Interviewer: What is the target, and which part of it are we looking at?

Designer: It is the XisI protein from Cyanobacteriota. The site is a mostly helical surface, with contributions from a strand and a loop.

Interviewer: Here is the target sequence: MRSLSGGDCRMERVEQYRQSIRQILMSHATFESGNSDIESQLVFDTEHDHYQLLKVGWEGLKRVYNCIIHLDIKDGKIWIQRNMTDVDIARELVEIGVPKEHIILGLHPPYKRPYTGYGVA

The starting binder is a nanobody of 118 residues: EVQLVESGGGLVQPGRSLTLSCAASGFNVGLGYMGWYRQAPGKQRELVAAIFRRRLNYADSVKGRFTISRDNAKNSIYLQMNSLRPEDTALYYCARLDLEGNRPVLVWGQGTQVTVSS

A model of the two together, with the target as the first chain:
């Protein structure tokens, strides 16, 4: 039986999280794309683990420039920093296999996080 | 190796139905974006239907007539095409979303021809 060190398992798990985040954000960009006046832009910083989906463009005469989803990986856990969609991103992560304790709802102040059913950091 | 194999195309009369199938290997169809696209002669390839998790999206021209579905046990997606019209004539492609470097790209099958004609 090969015994994996905790460091090796954690590194493989974090890389799986990076791949899962990229696929989720990419799918959201593609699935919700279709308006030629508003572009979905993906900004992936895999070196510092910052992942964003932006909408950039125009709705008639109104400027559209918004970060729609922002996820980070910090200390092996996924932080949901922003979600301007009606989709439950935390639930999508759980469905891919991310444990709830590894999902931090960073968009809530710290005192609310113990009551969410997700991780507290 | 990732592979997508479409089947079920053919020549049909207007008003009839067809079911297209796309068998996938090398990845799990339940985890990512999958779609059906079509390309008529002289036109750009266009989205017909897409599925991502529990969300479905359809082109306006096929809404109410076409249904995309997924069977995770067979690692396949399907396109049920009802009330077919001559304008549905096209080469139909199964696609999945992937990354080439940091750029999102669609990976395509070879396509299956659907011809709707009297």
């Amino acid at each position: 039986m090969r015994s994996l060190s905790g460091g090796d398992c954690r590194m493989e798990r974090v890389e799986q999280y990076r791949q899962s985040i990229r696929q989720i954000l990419m799918s959201h960009a593609t699935f919700e794309s279709g308006n030629s006046d508003i572009e979905s832009q993906l900004v992936f910083d895999t070196e510092h683990d910052h992942y964003q989906l932006l909408k950039v463009g125009w709705e008639g005469l109104k400027r559209v420039y918004n970060c729609i989803i922002h996820l980070d990986i910090k200390d092996g856990k996924i932080w949901i920093q922003r979600n301007m969609t009606d989709v439950d991103i935390a639930r999508e992560l759980v469905e891919i296999g991310v444990p709830k304790e590894h999902i931090i709802l960073g968009l809530h102040p710290p005192y609310k996080r113990p009551y969410t059913g997700y991780g507290v950091a | 190796e990732v592979q997508l194999v479409e089947s079920g195309g053919g020549l049909v009369q207007p008003g009839r139905s067809l079911t297209l199938s796309c068998a996938a290997s090398g990845f799990n169809v339940g985890l990512g974006y999958m779609g059906w696209y079509r390309q008529a002669p002289g036109k750009q390839r266009e989205l017909v239907a897409a599925i991502f998790r529990r969300r479905l999206n359809y082109a306006d021209s096929v809404k109410g007539r076409f249904t995309i579905s997924r069977d995770n046990a067979k690692n396949s997606i399907y396109l049920q095409m009802n009330s077919l019209r001559p304008e549905d004539t096209a080469l139909y492609y199964c696609a999945r979303l992937d990354l080439e470097g940091n750029r999102p790209v669609l990976v395509w099958g070879q396509g299956t021809q659907v011809t709707v004609s009297s």

How should we read the results?

Designer: Structures and outcomes alike are computed, with no experiment to confirm them. Each candidate is built on and compared with the reference, the best design so far. Initially that is the starting nanobody, which has no reliable predicted position on the target. Numbering runs sequentially along each chain, without an antibody scheme.

Interviewer: So, F52L with L97Y: good idea or bad idea for binding?

Designer: Bad idea; predicted binding drops. The mutations remove an aromatic ring from the binder's CDR2 loop and add one to CDR3. Neither version docks convincingly, so contacts cannot explain the loss.

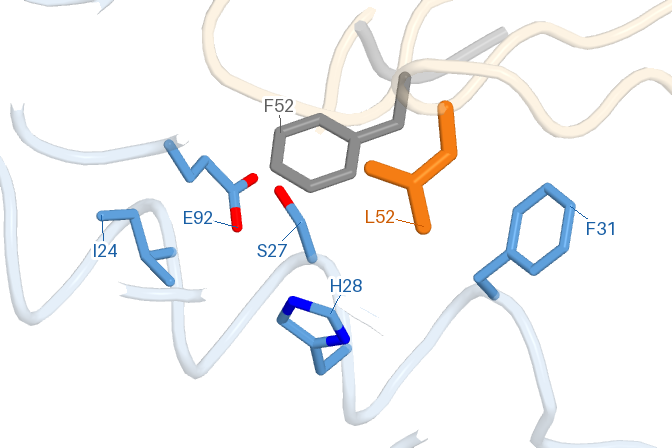
F52L with target Ile24, Ser27 and Phe31, showing the old side chain in gray, the new in orange and target residues in blue. Each close-up shows one of several predicted models, with close polar atoms joined by dashes; the text follows the consensus of the predictions, so the two can differ.

Interviewer: Would R53E, R54D and D98K make it bind worse or better?

Designer: Worse, by prediction. Two CDR2 charges turn negative and one in CDR3 turns positive, but placement is too uncertain to identify any charge partners.

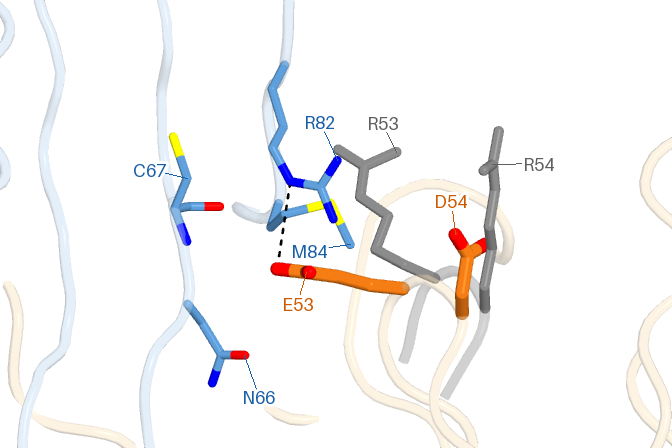
R53E and R54D with target Arg82 and Met84, the old binder overlaid on the new pose.

Interviewer: Suppose R55Y, L97H and P104I go in. What happens?

Designer: Binding is expected to weaken. CDR2 trades a charge for a ring, while CDR3 gains a polar side chain and loses a rigid proline. No dependable pose emerges.

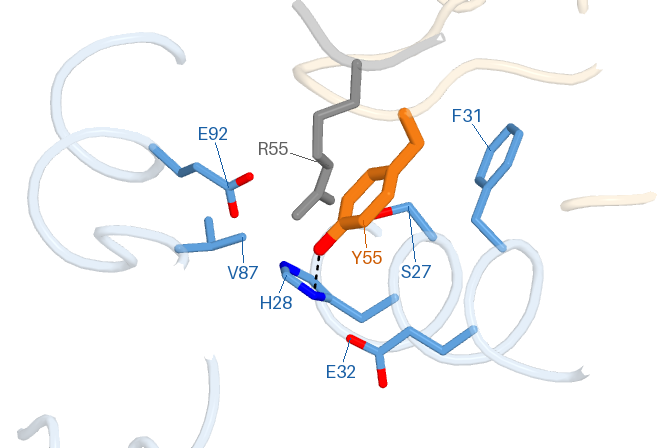
R55Y with target His28, Phe31 and Glu92.

Interviewer: Is R54H with L99E a good idea?

Designer: No, modelled binding falls. CDR2 loses an arginine and a hydrophobic CDR3 residue becomes acidic, with the interface still unresolved.

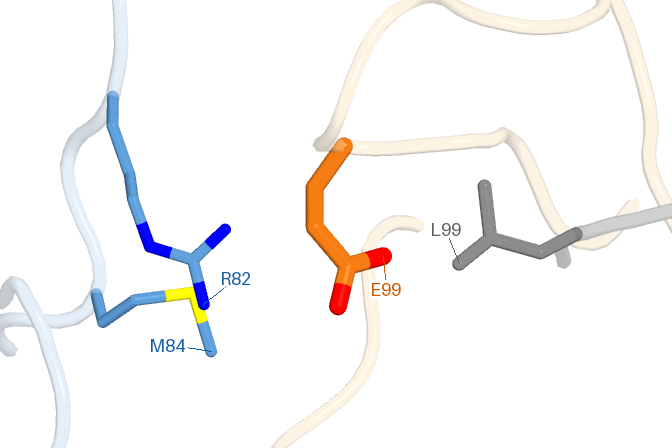
L99E with target Arg82 and Met84, the old binder overlaid on the new pose.

Interviewer: Hypothetically, is binding worse or better with R54K and R55K?

Designer: It is predicted to be worse. Lysines keep both CDR2 charges but lack arginine's broad hydrogen-bonding head. Without a trustworthy complex, I can't say whether that is the cause.

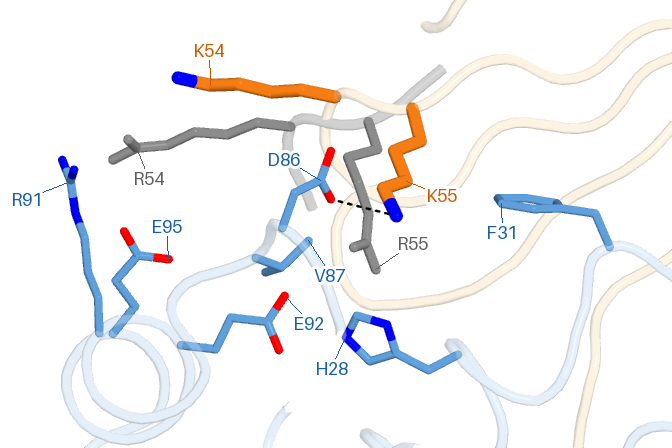
R54K and R55K with target Phe31, Glu92 and Glu95.

Interviewer: Say CDR2 takes A50M, R53F and R55V. What follows?

Designer: Probably weaker binding, the prediction says. The loop becomes much more hydrophobic yet finds no definite place on the target.

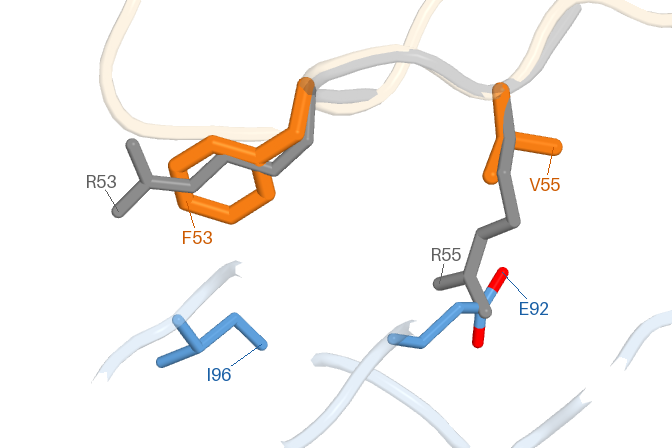
R53F and R55V with target Glu92 and Ile96, the old binder overlaid on the new pose.

Interviewer: L31E, R55T and N57A: good move or bad?

Designer: Bad; computed binding declines. CDR1 gains an acid and two polar CDR2 side chains shrink, leaving no credible contacts to interpret.

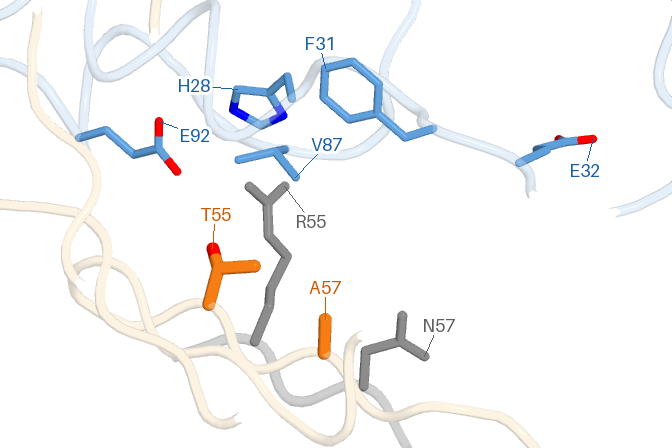
R55T and N57A with target His28, Phe31 and Glu92.

Interviewer: Would L31N, R54Y and P104F hurt or help?

Designer: They hurt predicted binding. CDR1 becomes more polar and the other two loops each gain an aromatic ring, but the docking remains in doubt.

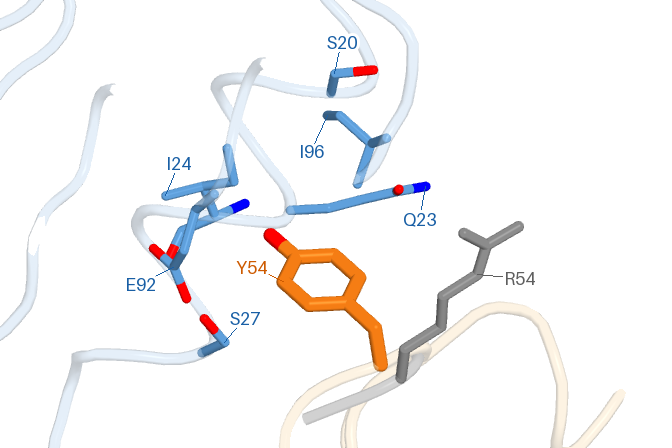
R54Y with target Gln23, Ile24 and Ile96, the old binder overlaid on the new pose.

Interviewer: Suppose the mutations are R55N and P104I. What then?

Designer: Modelled binding weakens. Replacing the CDR2 arginine with a short amide and the CDR3 proline with a branched side chain gives no settled interface. The starting design is still the reference.

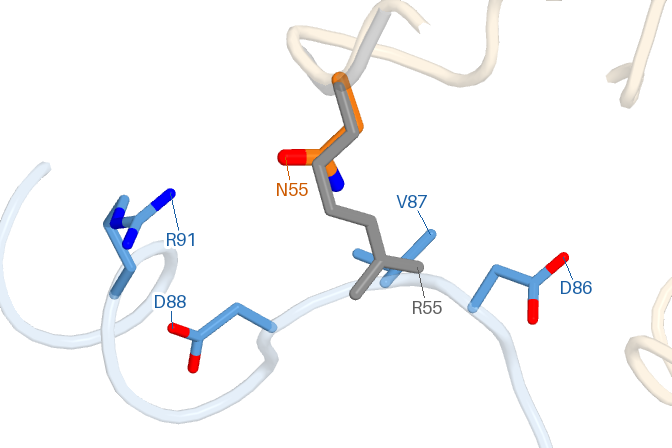
R55N with target Asp86, Val87 and Arg91, the old binder overlaid on the new pose.

Interviewer: L31I, Y33V and L56T: good idea or bad?

Designer: Good idea; predicted affinity rises sharply, and there is now a well-defined pose. In CDR1, Val33 rests against target Ser27 and hydrogen-bonds through its backbone to target Gln23. Binder Ile31 only grazes that glutamine, and Thr56 in CDR2 just brushes target Phe31.

Perhaps compact valine lets the loop approach the helix more closely than tyrosine does, though no mutation is tested alone. All three carry forward into the new reference.

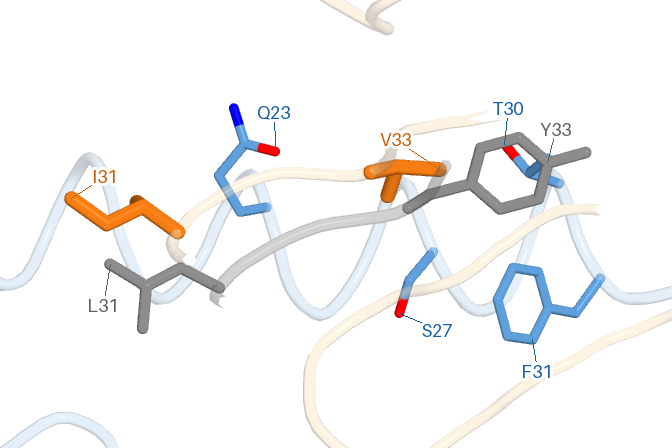
Y33V and L31I with target Gln23, Ser27 and Phe31.

Interviewer: Would F52N, T56M and G101E make that reference worse or better?

Designer: Far worse in the prediction, and the pose becomes unreliable. In the reference, CDR2's Phe52 lies across target Gln23, Ile24, Ser27 and Phe31, a surface that small, polar asparagine probably cannot cover. Binder Thr56 and Gly101 make only glancing contact, but their replacements may also contribute.

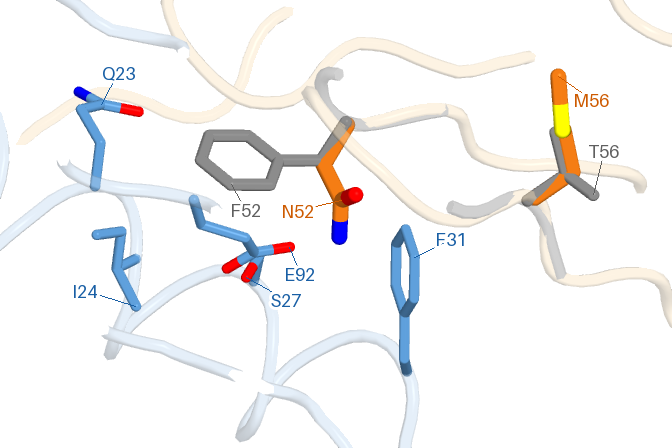
F52N and T56M overlaid on the earlier pose, with target Ile24, Ser27 and Phe31.

Interviewer: Imagine I51E and N102I are introduced. How does binding respond?

Designer: It is expected to weaken greatly, with no clear docking left. In the reference, CDR3's Asn102 hydrogen-bonds to target Arg22 and the backbone of target Phe44, and also leans on that phenylalanine. Isoleucine's side chain cannot form such bonds. Binder Ile51 hardly reaches target Phe31, but a charge there might disturb CDR2 itself.

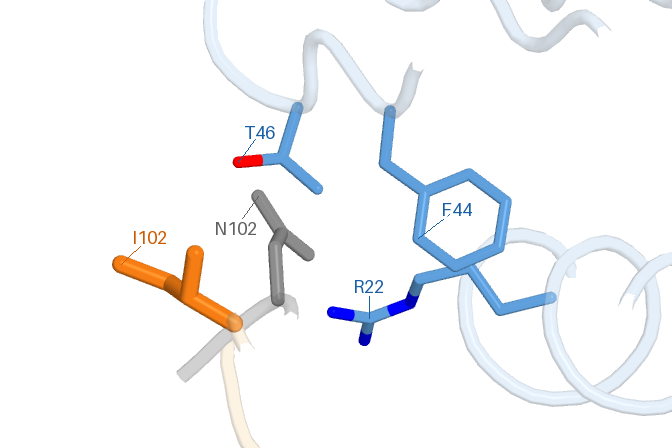
N102I overlaid on the earlier pose, with target Arg22 and Phe44.

Interviewer: Are V33L, A50V and L99H a good idea?

Designer: No, predicted binding drops. Binder Leu33 keeps target Ser27 and reaches Met26 but loses the backbone bond to Gln23. Binder Val50 adds target Thr30 to alanine's contact with Phe31, while His99 in CDR3 meets target Arg22 and Met26 as leucine does.

Elsewhere, binder Leu47 gains target Thr30 and Phe31, but binder Phe52, Arg55 and Asn57 each lose an interaction with that phenylalanine. The added bulk may be displacing CDR2.

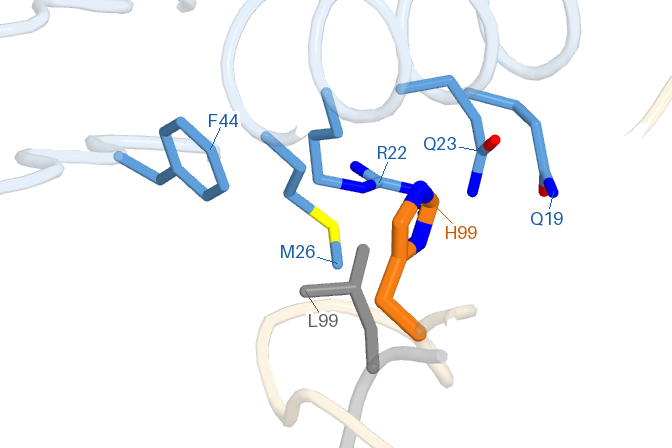
L99H with target Arg22, Met26 and Phe44.

Interviewer: Hypothetically, do I31M, I51L and F52V leave binding worse or better?

Designer: Much worse, as modelled, with the placement now uncertain. Binder Ile31 and Ile51 are marginal contacts in the reference, so losing the broad Phe52 ring is the likeliest cause. Valine is hydrophobic too, which suggests that size and shape matter here.

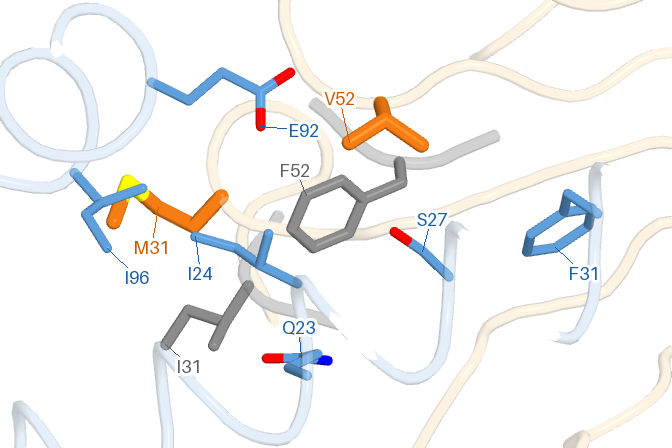
F52V and I31M with target Gln23, Ile24 and Phe31.

Interviewer: Suppose the binder gets I31H, L97I and N102F. What happens?

Designer: Predicted binding falls steeply, and no dependable pose remains. Binder Ile31 skims target Gln23 in the reference, and binder Leu97 sits against target Met26. Phenylalanine at 102 cannot supply asparagine's side-chain hydrogen bonds and may be too bulky beside the target strand, but the three effects cannot be separated.

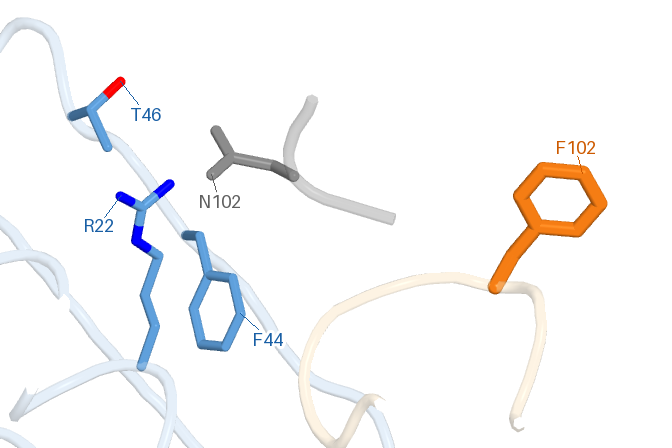
N102F overlaid on the earlier pose, with target Arg22 and Phe44.

Interviewer: A50H with R55S: good move or bad?

Designer: Bad; computed binding drops a long way and the pose shifts. Binder Arg55 hydrogen-bonds to target Ser27 and His28, lies along His28, Phe31 and Val87, and forms a salt bridge with Glu92. Serine merely touches Glu92.

Binder position 50 leaves target Phe31 for Ser27, bonding to its backbone, and binder Phe52 and Asn57 lose Phe31 too. New contacts from binder Val33, Leu47 and Leu106 apparently cannot compensate.

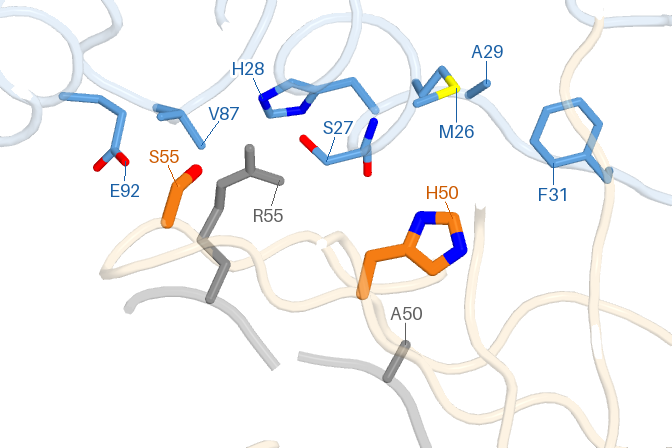
R55S and A50H with target Ser27, His28, Phe31 and Glu92.

Interviewer: Would G32Y, N57Y and L97F make binding worse or better?

Designer: Better, the prediction says. Where binder Gly32 scarcely meets target Gln23, tyrosine covers both Gln19 and Gln23. Binder Tyr57 stays against target Phe31, giving up asparagine's bond to its backbone. Binder Phe97 keeps target Met26 and adds a hydrogen bond from its own backbone to Gln23.

Binder Val33 also gains target Met26 and Phe31, and binder Asp98 forms a salt bridge with target Arg22. In exchange, binder Asn102 loses its bond to that arginine, and binder Pro104 leaves Met26. Broader packing along the helix plausibly outweighs the losses. This candidate becomes the reference.

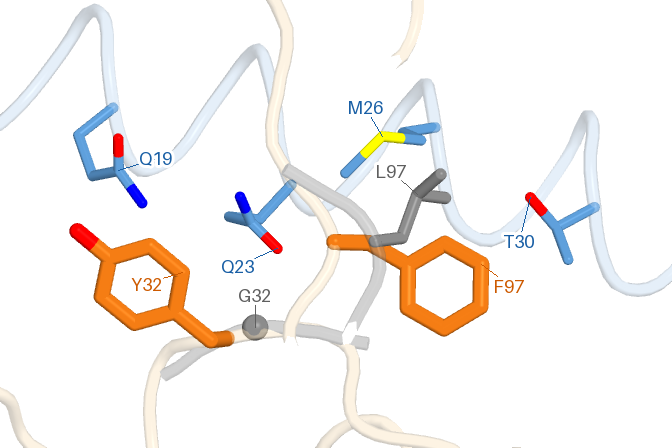
L97F and G32Y with target Gln19, Gln23 and Met26.

Interviewer: Say F52R and G101N come in. What is the effect?

Designer: Binding is expected to weaken severely, and the docking is no longer credible. Binder Gly101 only brushes target Phe44, whereas Phe52 is central. Arginine would put a charge beside target Ile24 and Phe31, probably a poor substitute for a nonpolar ring.

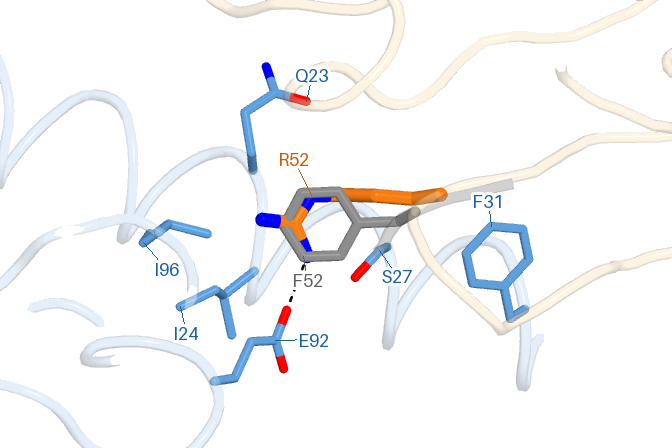
F52R with target Ile24, Ser27 and Phe31.

Interviewer: R53A and N102T: good idea or bad?

Designer: Good idea; predicted affinity rises. Binder Arg53 contacts target Glu95 and Ile96 and bonds to the Glu95 backbone, while alanine settles against Glu92 instead. Binder Ile31 and Phe52 now reach target Ile96, and binder Arg54 meets Glu95, so trimming the arginine may make room for its neighbours.

Binder Thr102 gives up the bond to the target Phe44 backbone but nestles against both Leu42 and Phe44. That bond therefore looks dispensable, and small size or polarity may be what separates threonine and asparagine from isoleucine and phenylalanine. Both mutations are kept, with their separate shares unknown.

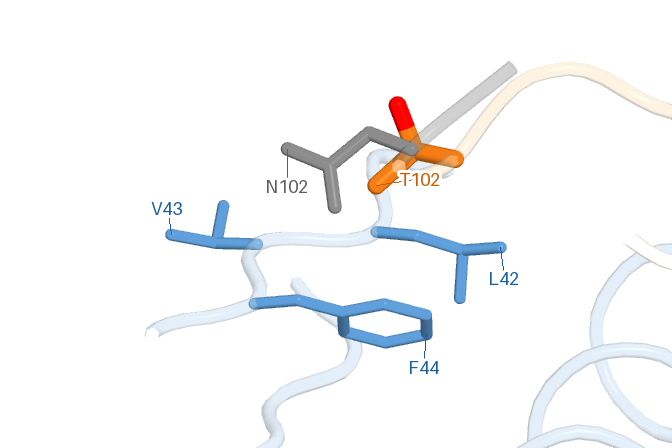
N102T with target Leu42, Val43 and Phe44.

Interviewer: Which design comes out best overall?

Designer: That one, predicted to bind far better than the start. It carries L31I, G32Y, Y33V, R53A, L56T, N57Y, L97F and N102T.

Its sequence is: EVQLVESGGGLVQPGRSLTLSCAASGFNVGIYVMGWYRQAPGKQRELVAAIFARRTYYADSVKGRFTISRDNAKNSIYLQMNSLRPEDTALYYCARFDLEGTRPVLVWGQGTQVTVSS

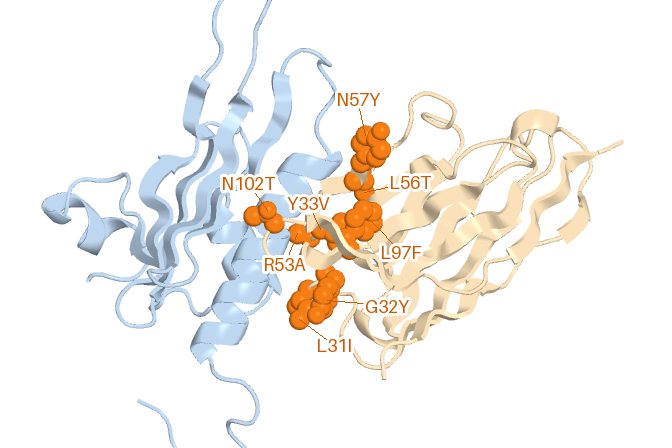
The whole final complex, with the target pale blue, the binder pale orange and side chains that differ from the start as orange spheres.

Interviewer: What does this target want from a binder?

Designer: The predictions favor close packing along the target helix from Gln19 to Phe31. On the binder, that means phenylalanine at 52, aromatic rings at 32, 57 and 97, and compact residues at 33 and 50. The backbones of 33 and 97, along with Asp98, hydrogen-bond to target Gln23.

At the other helix, they favor binder Arg54 and Arg55 pairing with target Glu95 and Glu92, although Arg54 also sits near the like charge of target Arg91. A small residue seems to suit binder position 53, with binder Ile31 against target Ile96. Toward the strand, binder Leu99 and a small, polar residue at 102 cover target Leu42 and Phe44.

They disfavor replacing binder Phe52 or Arg55, enlarging 33 or 50, charging 51, or placing a large hydrophobic side chain at 102. Because the mutations come in groups, each of these preferences remains an inference.